# Mutating an antibody Fv against a Caldivirga thioredoxin-like protein

Target, a thioredoxin-like fold domain-containing protein from Caldivirga: MEVIVITASWDVHLGFIKYHCRRLLRKGIPCEVTMINNNDAKELLIKYGVKNGIIRIPTVLVLSKNGVNVIDVYQLRSL

Starting Fv (heavy chain H:, light chain L:, each numbered sequentially; target residues take no prefix): VH: EVQLQQSGAELVKAGASVKLSCPASGLSHPSPFLHWVKQRPEQGLEWIGRIIRVTGITKFDPKFQGKATITADTSSNTAYLQLSSLTSEDTAVYYCARTLNKALGYWGQGTTLTVSS VL: DIQMTQSSSSFSVSLGDRVTITCKATEDIDDKVAWYQQKPGSAPRLLISGEEILQTGVPSRFSGSGSGKDYTLSITSLQTEDVATYYCQQIYNTPRTFGGGTKLEIK

The two are predicted to dock like this:
């Protein structure tokens, strides 16, 4: 299981994201925080971060052998 | 431990295509990104591009757009670099690499490609 | 796209020297630079990842510094095993461009 979080410097969840991403890293679970102005982030947002025509910030991706799962930001706590 | 065991040396005629492989051994990997890097004889390193293995999303340096294609097969845990319309400028060592702390921390041994006329 | 320039292609050095290798980006890369060592016949080895993080197993005589566009790899007491070619790479954005390399040679 690997995690990518796409967010922005203005995201109110940024502190929560950074905290739980570090917790996951300490557990040996890769967690990468990337910003929406990054070209890699834009491509992932187009593919996964659109819901009902709206780009969601933050977008939280869980990568596994079974594919990519988009989860709610507060679900980072449960990983 | 992650091992990037690249395919063996290739000798290919100009104008042809070649497909280089990068099977990964080892059980877990810290990052979903796999990168390809070119090094011509006695030259520096050139970043070709990368793939997000699970999604198939690629990104290339513009100078390799149209020259290089990167694919991955999740069932065999293998990434591929295909080079088309080969010229002498494609004669190089090609490395696959995976990220560690956002940098290229795991490198294959390189595959030497020689393009003959 | 971001270009990385290593102004010196080679240095003649002596054992025990303090060696400084510089790398300049065409735009601010927010300390998102990596440094690699390569010896002939081998793949590159990651020494320092972004934000100047020294990699496990790399001797403490290696360090990274810099900000904005200007970055430096330092070796404080050169050993024989440090004779190699050194590359910087910006890891701020794609394409993830490398510098041209700096080769260290013993005098």
């Amino acid at each position: 299981m690997e995690v990518i979080v796409i967010t922005a410097s203005w995201d109110v969840h940024l502190g929560f994201i950074k905290y739980h991403c570090r917790r996951l890293l300490r557990k040996g679970i890769p967690c990468e925080v990337t910003m929406i102005n990054n070209n890699d982030a834009k491509e992932l947002l187009i593919k996964y971060g659109v819901k009902n025509g709206i780009i969601r910030i933050p977008t939280v991706l869980v990568l596994s052998k079974n594919g990519v799962n988009v989860i709610d930001v507060y679900q980072l706590r449960s990983l | 431990e992650v091992q990037l065991q690249q395919s063996g040396a290739e000798l290919v005629k100009a104008g042809a295509s070649v497909k280089l492989s990068c099977p990964a051994s080892g059980l877990s990997h810290p990052s979903p990104f796999l990168h390809w890097v070119k090094q011509r004889p006695e030259q520096g390193l050139e970043w070709i591009g990368r793939i997000i293995r699970v999604t198939g999303i690629t990104k290339f340096d513009p100078k390799f757009q149209g020259k290089a294609t990167i694919t991955a097969d999740t069932s065999s845990n293998t990434a591929y670099l295909q080079l088309s319309s080969l010229t002498s400028e494609d004669t190089a060592v090609y490395y696959c690499a995976r990220t560690l702390n956002k940098a290229l921390g795991y490198w294959g041994q390189g595959t030497t490609l020689t393009v003959s006329s | 796209d971001i270009q990385m320039t290593q102004s010196s292609s080679s240095f003649s050095v002596s054992l025990g020297d303090r060696v400084t290798i510089t790398c300049k980006a065409t735009e601010d890369i927010d300390d998102k630079v990596a440094w690699y060592q390569q010896k002939p016949g081998s793949a590159p080895r990651l020494l320092i990842s972004g934000e100047e993080i020294l990699q496990t197993g790399v001797p403490s005589r290696f360090s990274g510094s810099g900000s904005g566009k200007d970055y430096t790899l330092s070796i404080t007491s050169l050993q024989t095993e440090d004779v190699a070619t050194y590359y910087c790479q910006q890891i701020y954005n794609t394409p993830r461009t490398f510098g041209g390399g700096t080769k260290l040679e013993i005098k």

All structures and binding outcomes here were computed, not measured.

## 1. H:S31A + H:P32A

Both mutations lay in CDR-H1. The starting design, the first incumbent, had no reliable pose, so the old residues had no assignable partners. The substitutions were predicted to be neutral for affinity and were not kept. H:A31 grazed target E2, and the backbone of H:A32 hydrogen-bonded to it, evidently to little benefit.

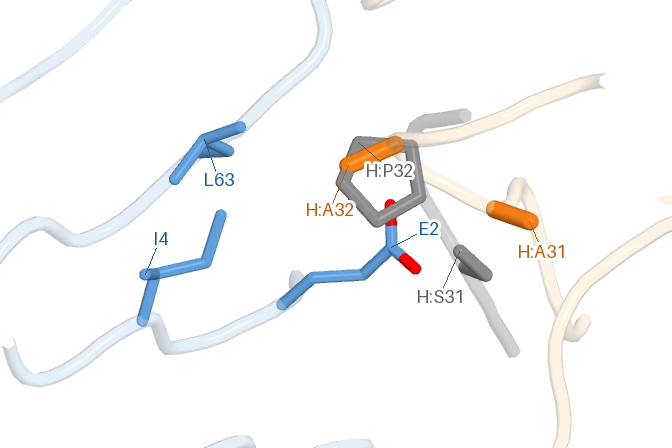
H:S31A + H:P32A near target E2, I4 and L63, with old side chains gray, new ones orange and target residues blue. Dashes in these pictures mark polar contacts in a single prediction; a bond that most other predictions lack is treated as absent in the text.

## 2. H:P30K

A flexible, charged lysine replaced a CDR-H1 proline with no established contacts. The mutant's predicted grip was looser than before, and it was dropped. Its pose also remained uncertain, so no contact could explain the loss.

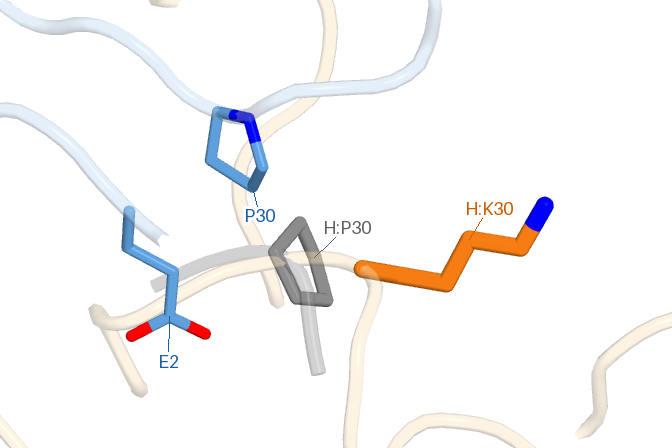
H:P30K with target E2 and P30.

## 3. H:S31L + L:R96S

These mutations added hydrophobic bulk to CDR-H1 and removed a positive charge from CDR-L3, at positions with no known partners. With both applied, computed binding stayed flat. The complex still had no dependable pose, and the incumbent stood.

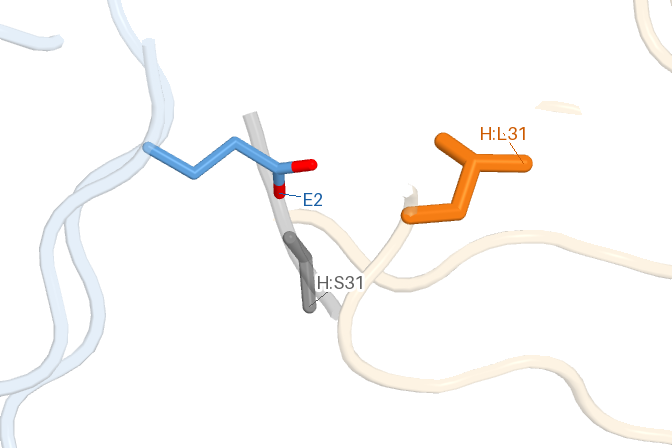
H:S31L near target E2, with the old binder laid onto the new pose.

## 4. H:G105V + L:T94S

A CDR-H3 glycine gained a branched side chain and a CDR-L3 threonine lost its methyl group; neither had defined contacts. Predicted binding strengthened greatly, and the mutant became the incumbent.

A credible pose now emerged. L:S94 hydrogen-bonded to N39 through its backbone and also bonded to D40, both in a target helix. H:V105 made no consistent contact. The small hydroxyl may have suited this polar site while valine restrained its loop, but their contributions were not separated.

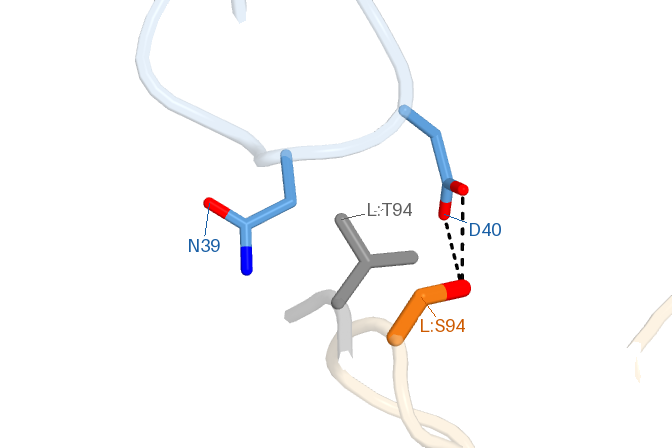
L:T94S with target N39 and D40.

## 5. H:F33N + H:R50T + H:I52F + L:Y92W

H:F33 in CDR-H1 had packed against I4. In CDR-H2, H:R50 had formed a salt bridge with D40 and H:I52 had rested on L44, while the backbone of L:Y92 in CDR-L3 had bonded to N38. The mutant was expected to bind less tightly than the incumbent and was discarded.

The pose shifted. H:N33 hydrogen-bonded to E2, H:F52 only brushed it, and H:T50 had no stable partner. L:W92 kept the backbone bond and packed against M35 and N38, while H:K59 took up a salt bridge with D40. The lost packing on I4 and L44 may have outweighed these gains, though no single mutation could be blamed.

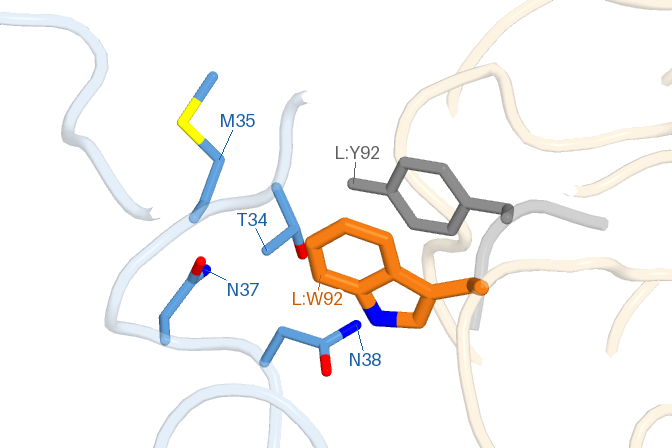
L:Y92W with target T34, M35, N37 and N38.

## 6. H:L100I + L:K32D

H:L100 in CDR-H3 had lain against L25 and P30, whereas L:K32 in CDR-L1 had no lasting contact. The pair was computed to be affinity-reducing and was not retained.

Neither new residue held the target, and the pose moved. H:R53 gained a salt bridge with E2, but packing on L25, E43 and K65 fell away. Either the altered branching or the charge reversal could have been responsible.

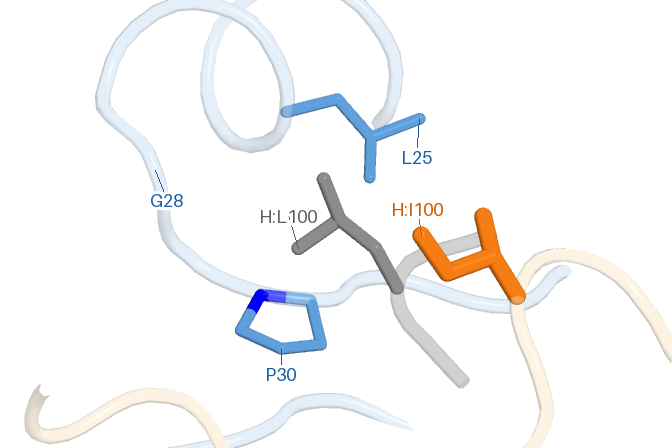
H:L100I with target L25, G28 and P30.

## 7. H:H29S + H:T55A + H:T99S + H:L100I

H:H29 in CDR-H1 had skimmed M1, and H:T55 in CDR-H2 had packed on Y48. In CDR-H3, H:T99 had no steady partner and H:L100 touched L25 and P30. The substitutions were neutral for predicted affinity, leaving the incumbent in place.

H:S29 bonded to the backbone of M1, and H:A55 stayed on Y48 while adding a backbone bond to K47. H:S99 remained unengaged, H:I100 retained only P30, and L:R96 lost a salt bridge with E32. Gains and losses perhaps cancelled.

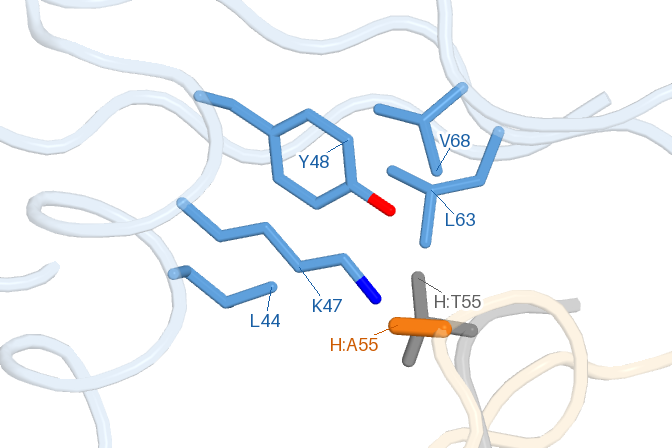
H:T55A with target L44, K47, Y48, L63 and V68.

## 8. H:I52W

The CDR-H2 isoleucine had packed against helix residue L44. The tryptophan mutant's modelled grip was looser than before, and isoleucine stayed.

The indole reached Y48 and V68 as well as L44, but L:N93 lost its packing on N39. A large ring may have wedged the partners apart elsewhere, so a broader local contact need not improve the whole interface.

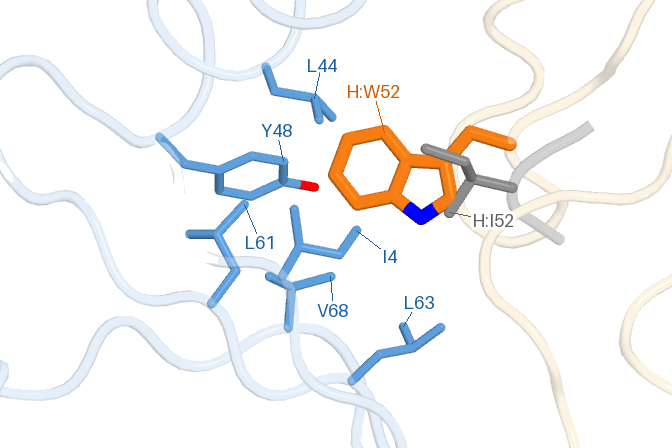
H:I52W with target L44, Y48, V68 and neighboring residues.

## 9. L:N93H + L:S94Y

In CDR-L3, L:N93 had hydrogen-bonded to N38 and the backbone of N39, also packing on N39, while L:S94 had bonded to N39 and D40. With both replaced, predicted binding went down sharply, and the mutant was rejected.

The complex no longer had a reliable pose. The rings probably could not reproduce the close hydrogen bonding of the smaller residues, although either might have caused the damage.

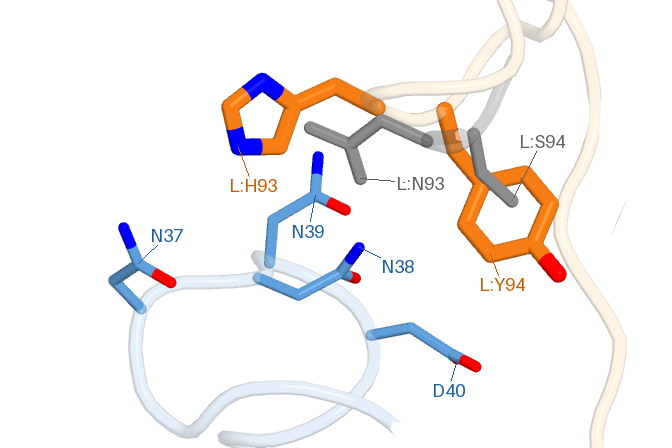
L:N93H + L:S94Y with target N37, N38, N39 and D40.

## 10. H:N101Y

This CDR-H3 asparagine had packed against L25. When tyrosine was introduced, computed binding weakened, and the incumbent remained.

H:Y101 still touched L25, but H:K102 lost its hydrogen bond to the backbone of V33 and H:P30 left K65. The extra bulk may have displaced the loop from the target strand without finding a new partner.

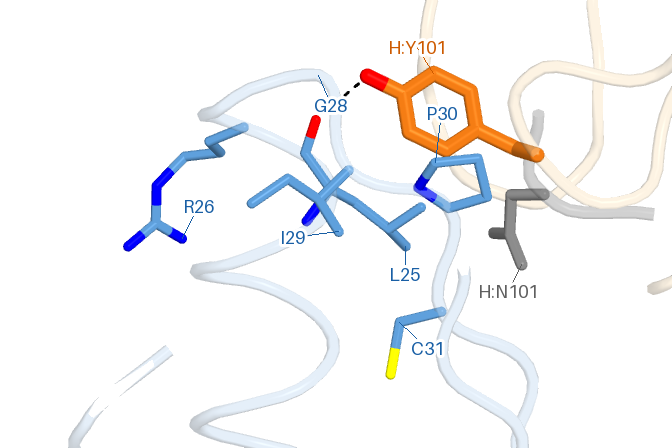
H:N101Y with target L25, P30, C31 and neighboring residues.

## 11. H:P32F

The CDR-H1 proline had packed against strand residues E2 and L63. The mutant was predicted to bind more tightly than the incumbent and replaced it.

H:F32 extended the packing to M1 and S64 and formed a backbone hydrogen bond to E2. H:T55 gained a backbone bond to K47 and H:I57 met L44, although H:P30 left K65. Removing proline freed a backbone NH, but alanine had also bonded to E2 in mutant 1 without benefit. That suggested the ring mattered too, though the backgrounds differed.

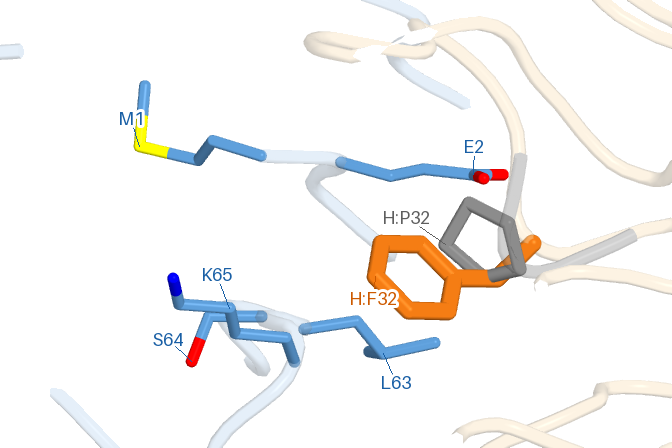
H:P32F with target M1, E2, L63, S64 and K65.

## 12. L:S94D

The CDR-L3 serine had hydrogen-bonded to N39 and D40. Its replacement was predicted to be strongly affinity-reducing and was dropped.

L:D94 pressed against D40 with neither bond preserved, and H:F32 and H:T55 lost their contacts with M1 and K47, respectively. Exchanging a hydrogen-bond donor for a repelling carboxylate was the likely cause.

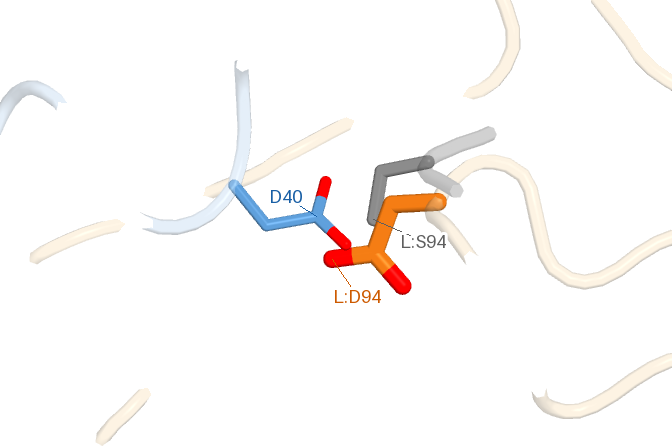
L:S94D with target D40.

## 13. L:N93D

The adjacent asparagine had packed on N39 and bonded to both its side chain and its backbone. The substitution enhanced predicted affinity and was carried forward.

L:D93 packed against N38 and N39 and hydrogen-bonded to the backbones of N39 and D40. Packing by L:Y92 on N38, H:H29 on G28 and H:F32 on K65 appeared, while H:F32 left M1. This aspartate also lay near the charge of D40, but carboxylates accept bonds well from backbone NH groups, which probably outweighed the repulsion.

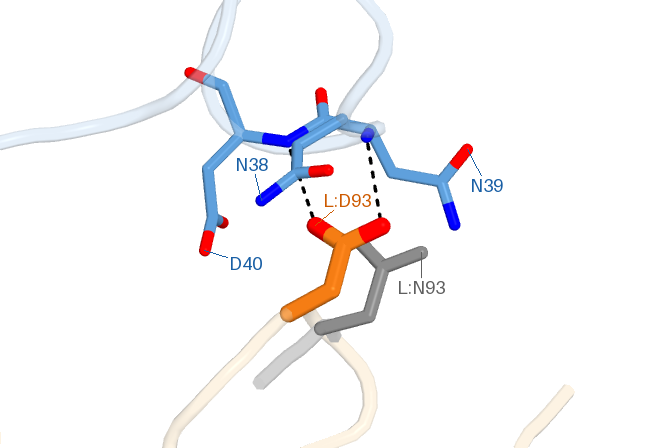
L:N93D with target N38, N39 and D40.

## 14. H:P30I

This CDR-H1 proline had made only glancing contact with E2. The mutant's predicted grip was no tighter or looser than before, and it was not adopted. H:I30 merely brushed target P30, apparently exchanging one marginal contact for another.

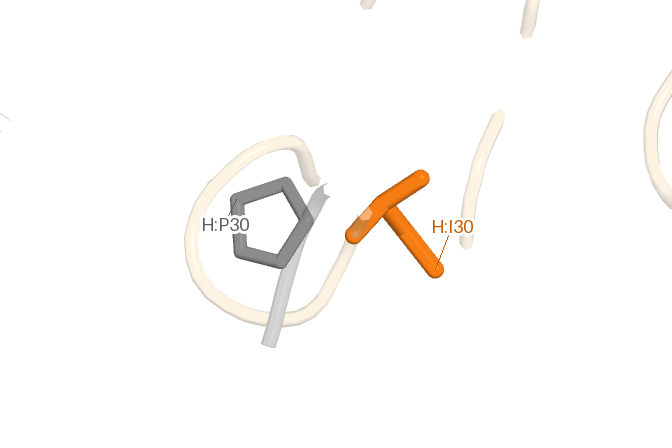
H:P30I, with no target residue close enough to be drawn.

## 15. H:H29N + H:P30I

In CDR-H1, H:H29 had packed on G28 and I29, and H:P30 had grazed E2. With both mutations applied, modelled binding stayed flat, so the incumbent held. H:N29 lightly touched M1, G28, I29 and P30, and H:I30 just reached P30. Neither seemed firmly seated.

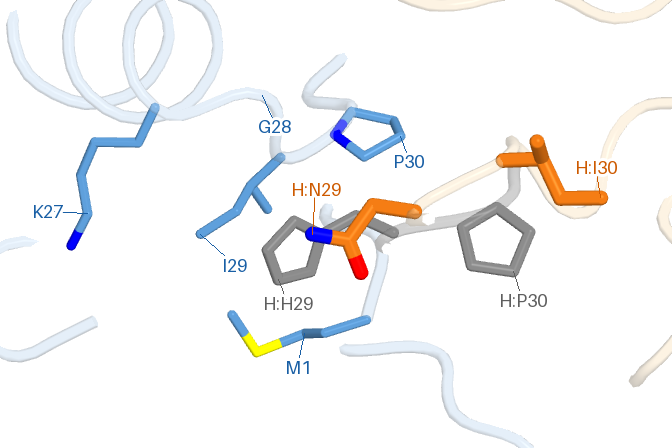
H:H29N + H:P30I with target M1, G28, I29 and P30.

## 16. H:H29N + H:P30I + H:T99S + H:L100I

The same CDR-H1 pair was joined by mutations in CDR-H3. There H:T99 had been unengaged, while H:L100 had packed on L25, G28 and P30 and shared a backbone bond with C31. Predicted binding strengthened, and the mutant became the incumbent.

H:N29 now bonded to the backbones of M1 and K65 and packed on S64. H:I30 and H:I100 both rested on target P30, while H:S99 still had no steady partner. H:N101 took over bonding to the C31 backbone, H:V54 met K65 and H:K59 met N39, though H:S31 lost a hydrogen bond to E2. Since the CDR-H1 pair alone was neutral and the CDR-H3 pair had been part of neutral mutant 7, the loops may have settled cooperatively.

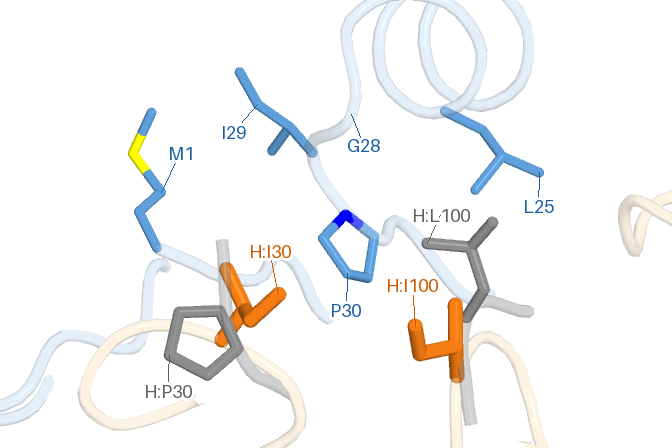
H:P30I + H:L100I with target M1, L25, G28, I29 and P30.

## The best design and the target's preferences

Mutant 16 was the best overall, with a confidently modelled interface and far stronger predicted binding than the start. It carried H:H29N + H:P30I + H:P32F + H:T99S + H:L100I + H:G105V + L:N93D + L:T94S.

Its sequence: VH: EVQLQQSGAELVKAGASVKLSCPASGLSNISFFLHWVKQRPEQGLEWIGRIIRVTGITKFDPKFQGKATITADTSSNTAYLQLSSLTSEDTAVYYCARSINKALVYWGQGTTLTVSS VL: DIQMTQSSSSFSVSLGDRVTITCKATEDIDDKVAWYQQKPGSAPRLLISGEEILQTGVPSRFSGSGSGKDYTLSITSLQTEDVATYYCQQIYDSPRTFGGGTKLEIK

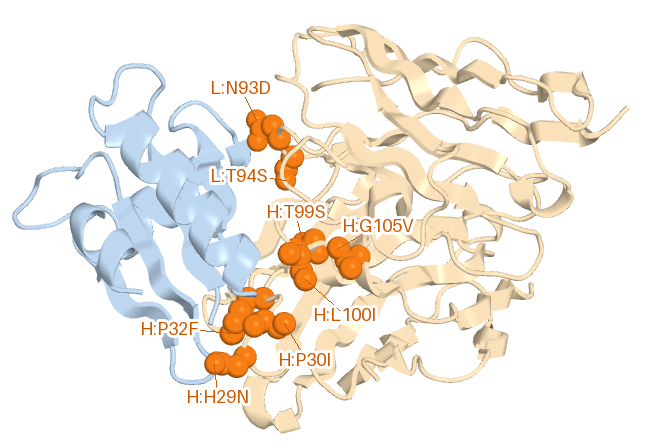
The final complex, with the target pale blue, the binder pale orange and side chains that differ from the start as orange spheres.

At N38, N39 and D40, the predictions favored compact hydrogen-bonding residues: serine at L:94 and an aspartate at L:93 that engaged the target backbone. Positive side chains complemented the acidic helix, with H:R50 and L:R96 pairing with D40 and H:K59 with E43.

Elsewhere they favored an aromatic ring at H:32 against M1, E2 and L63 through K65, with H:F33 on I4 and medium-sized aliphatic residues at H:52 and H:57 against L44. Isoleucines at H:30 and H:100 covered P30, and H:N29 bonded to target backbone, although these helped only in combination. H:N101 and H:K102 supplied further hydrogen bonds to the strand at C31 and V33.

The predictions disfavored a negative charge at L:94, paired rings at L:93 and L:94, and large aromatics at H:52 or H:101, where added bulk came with lost contacts elsewhere.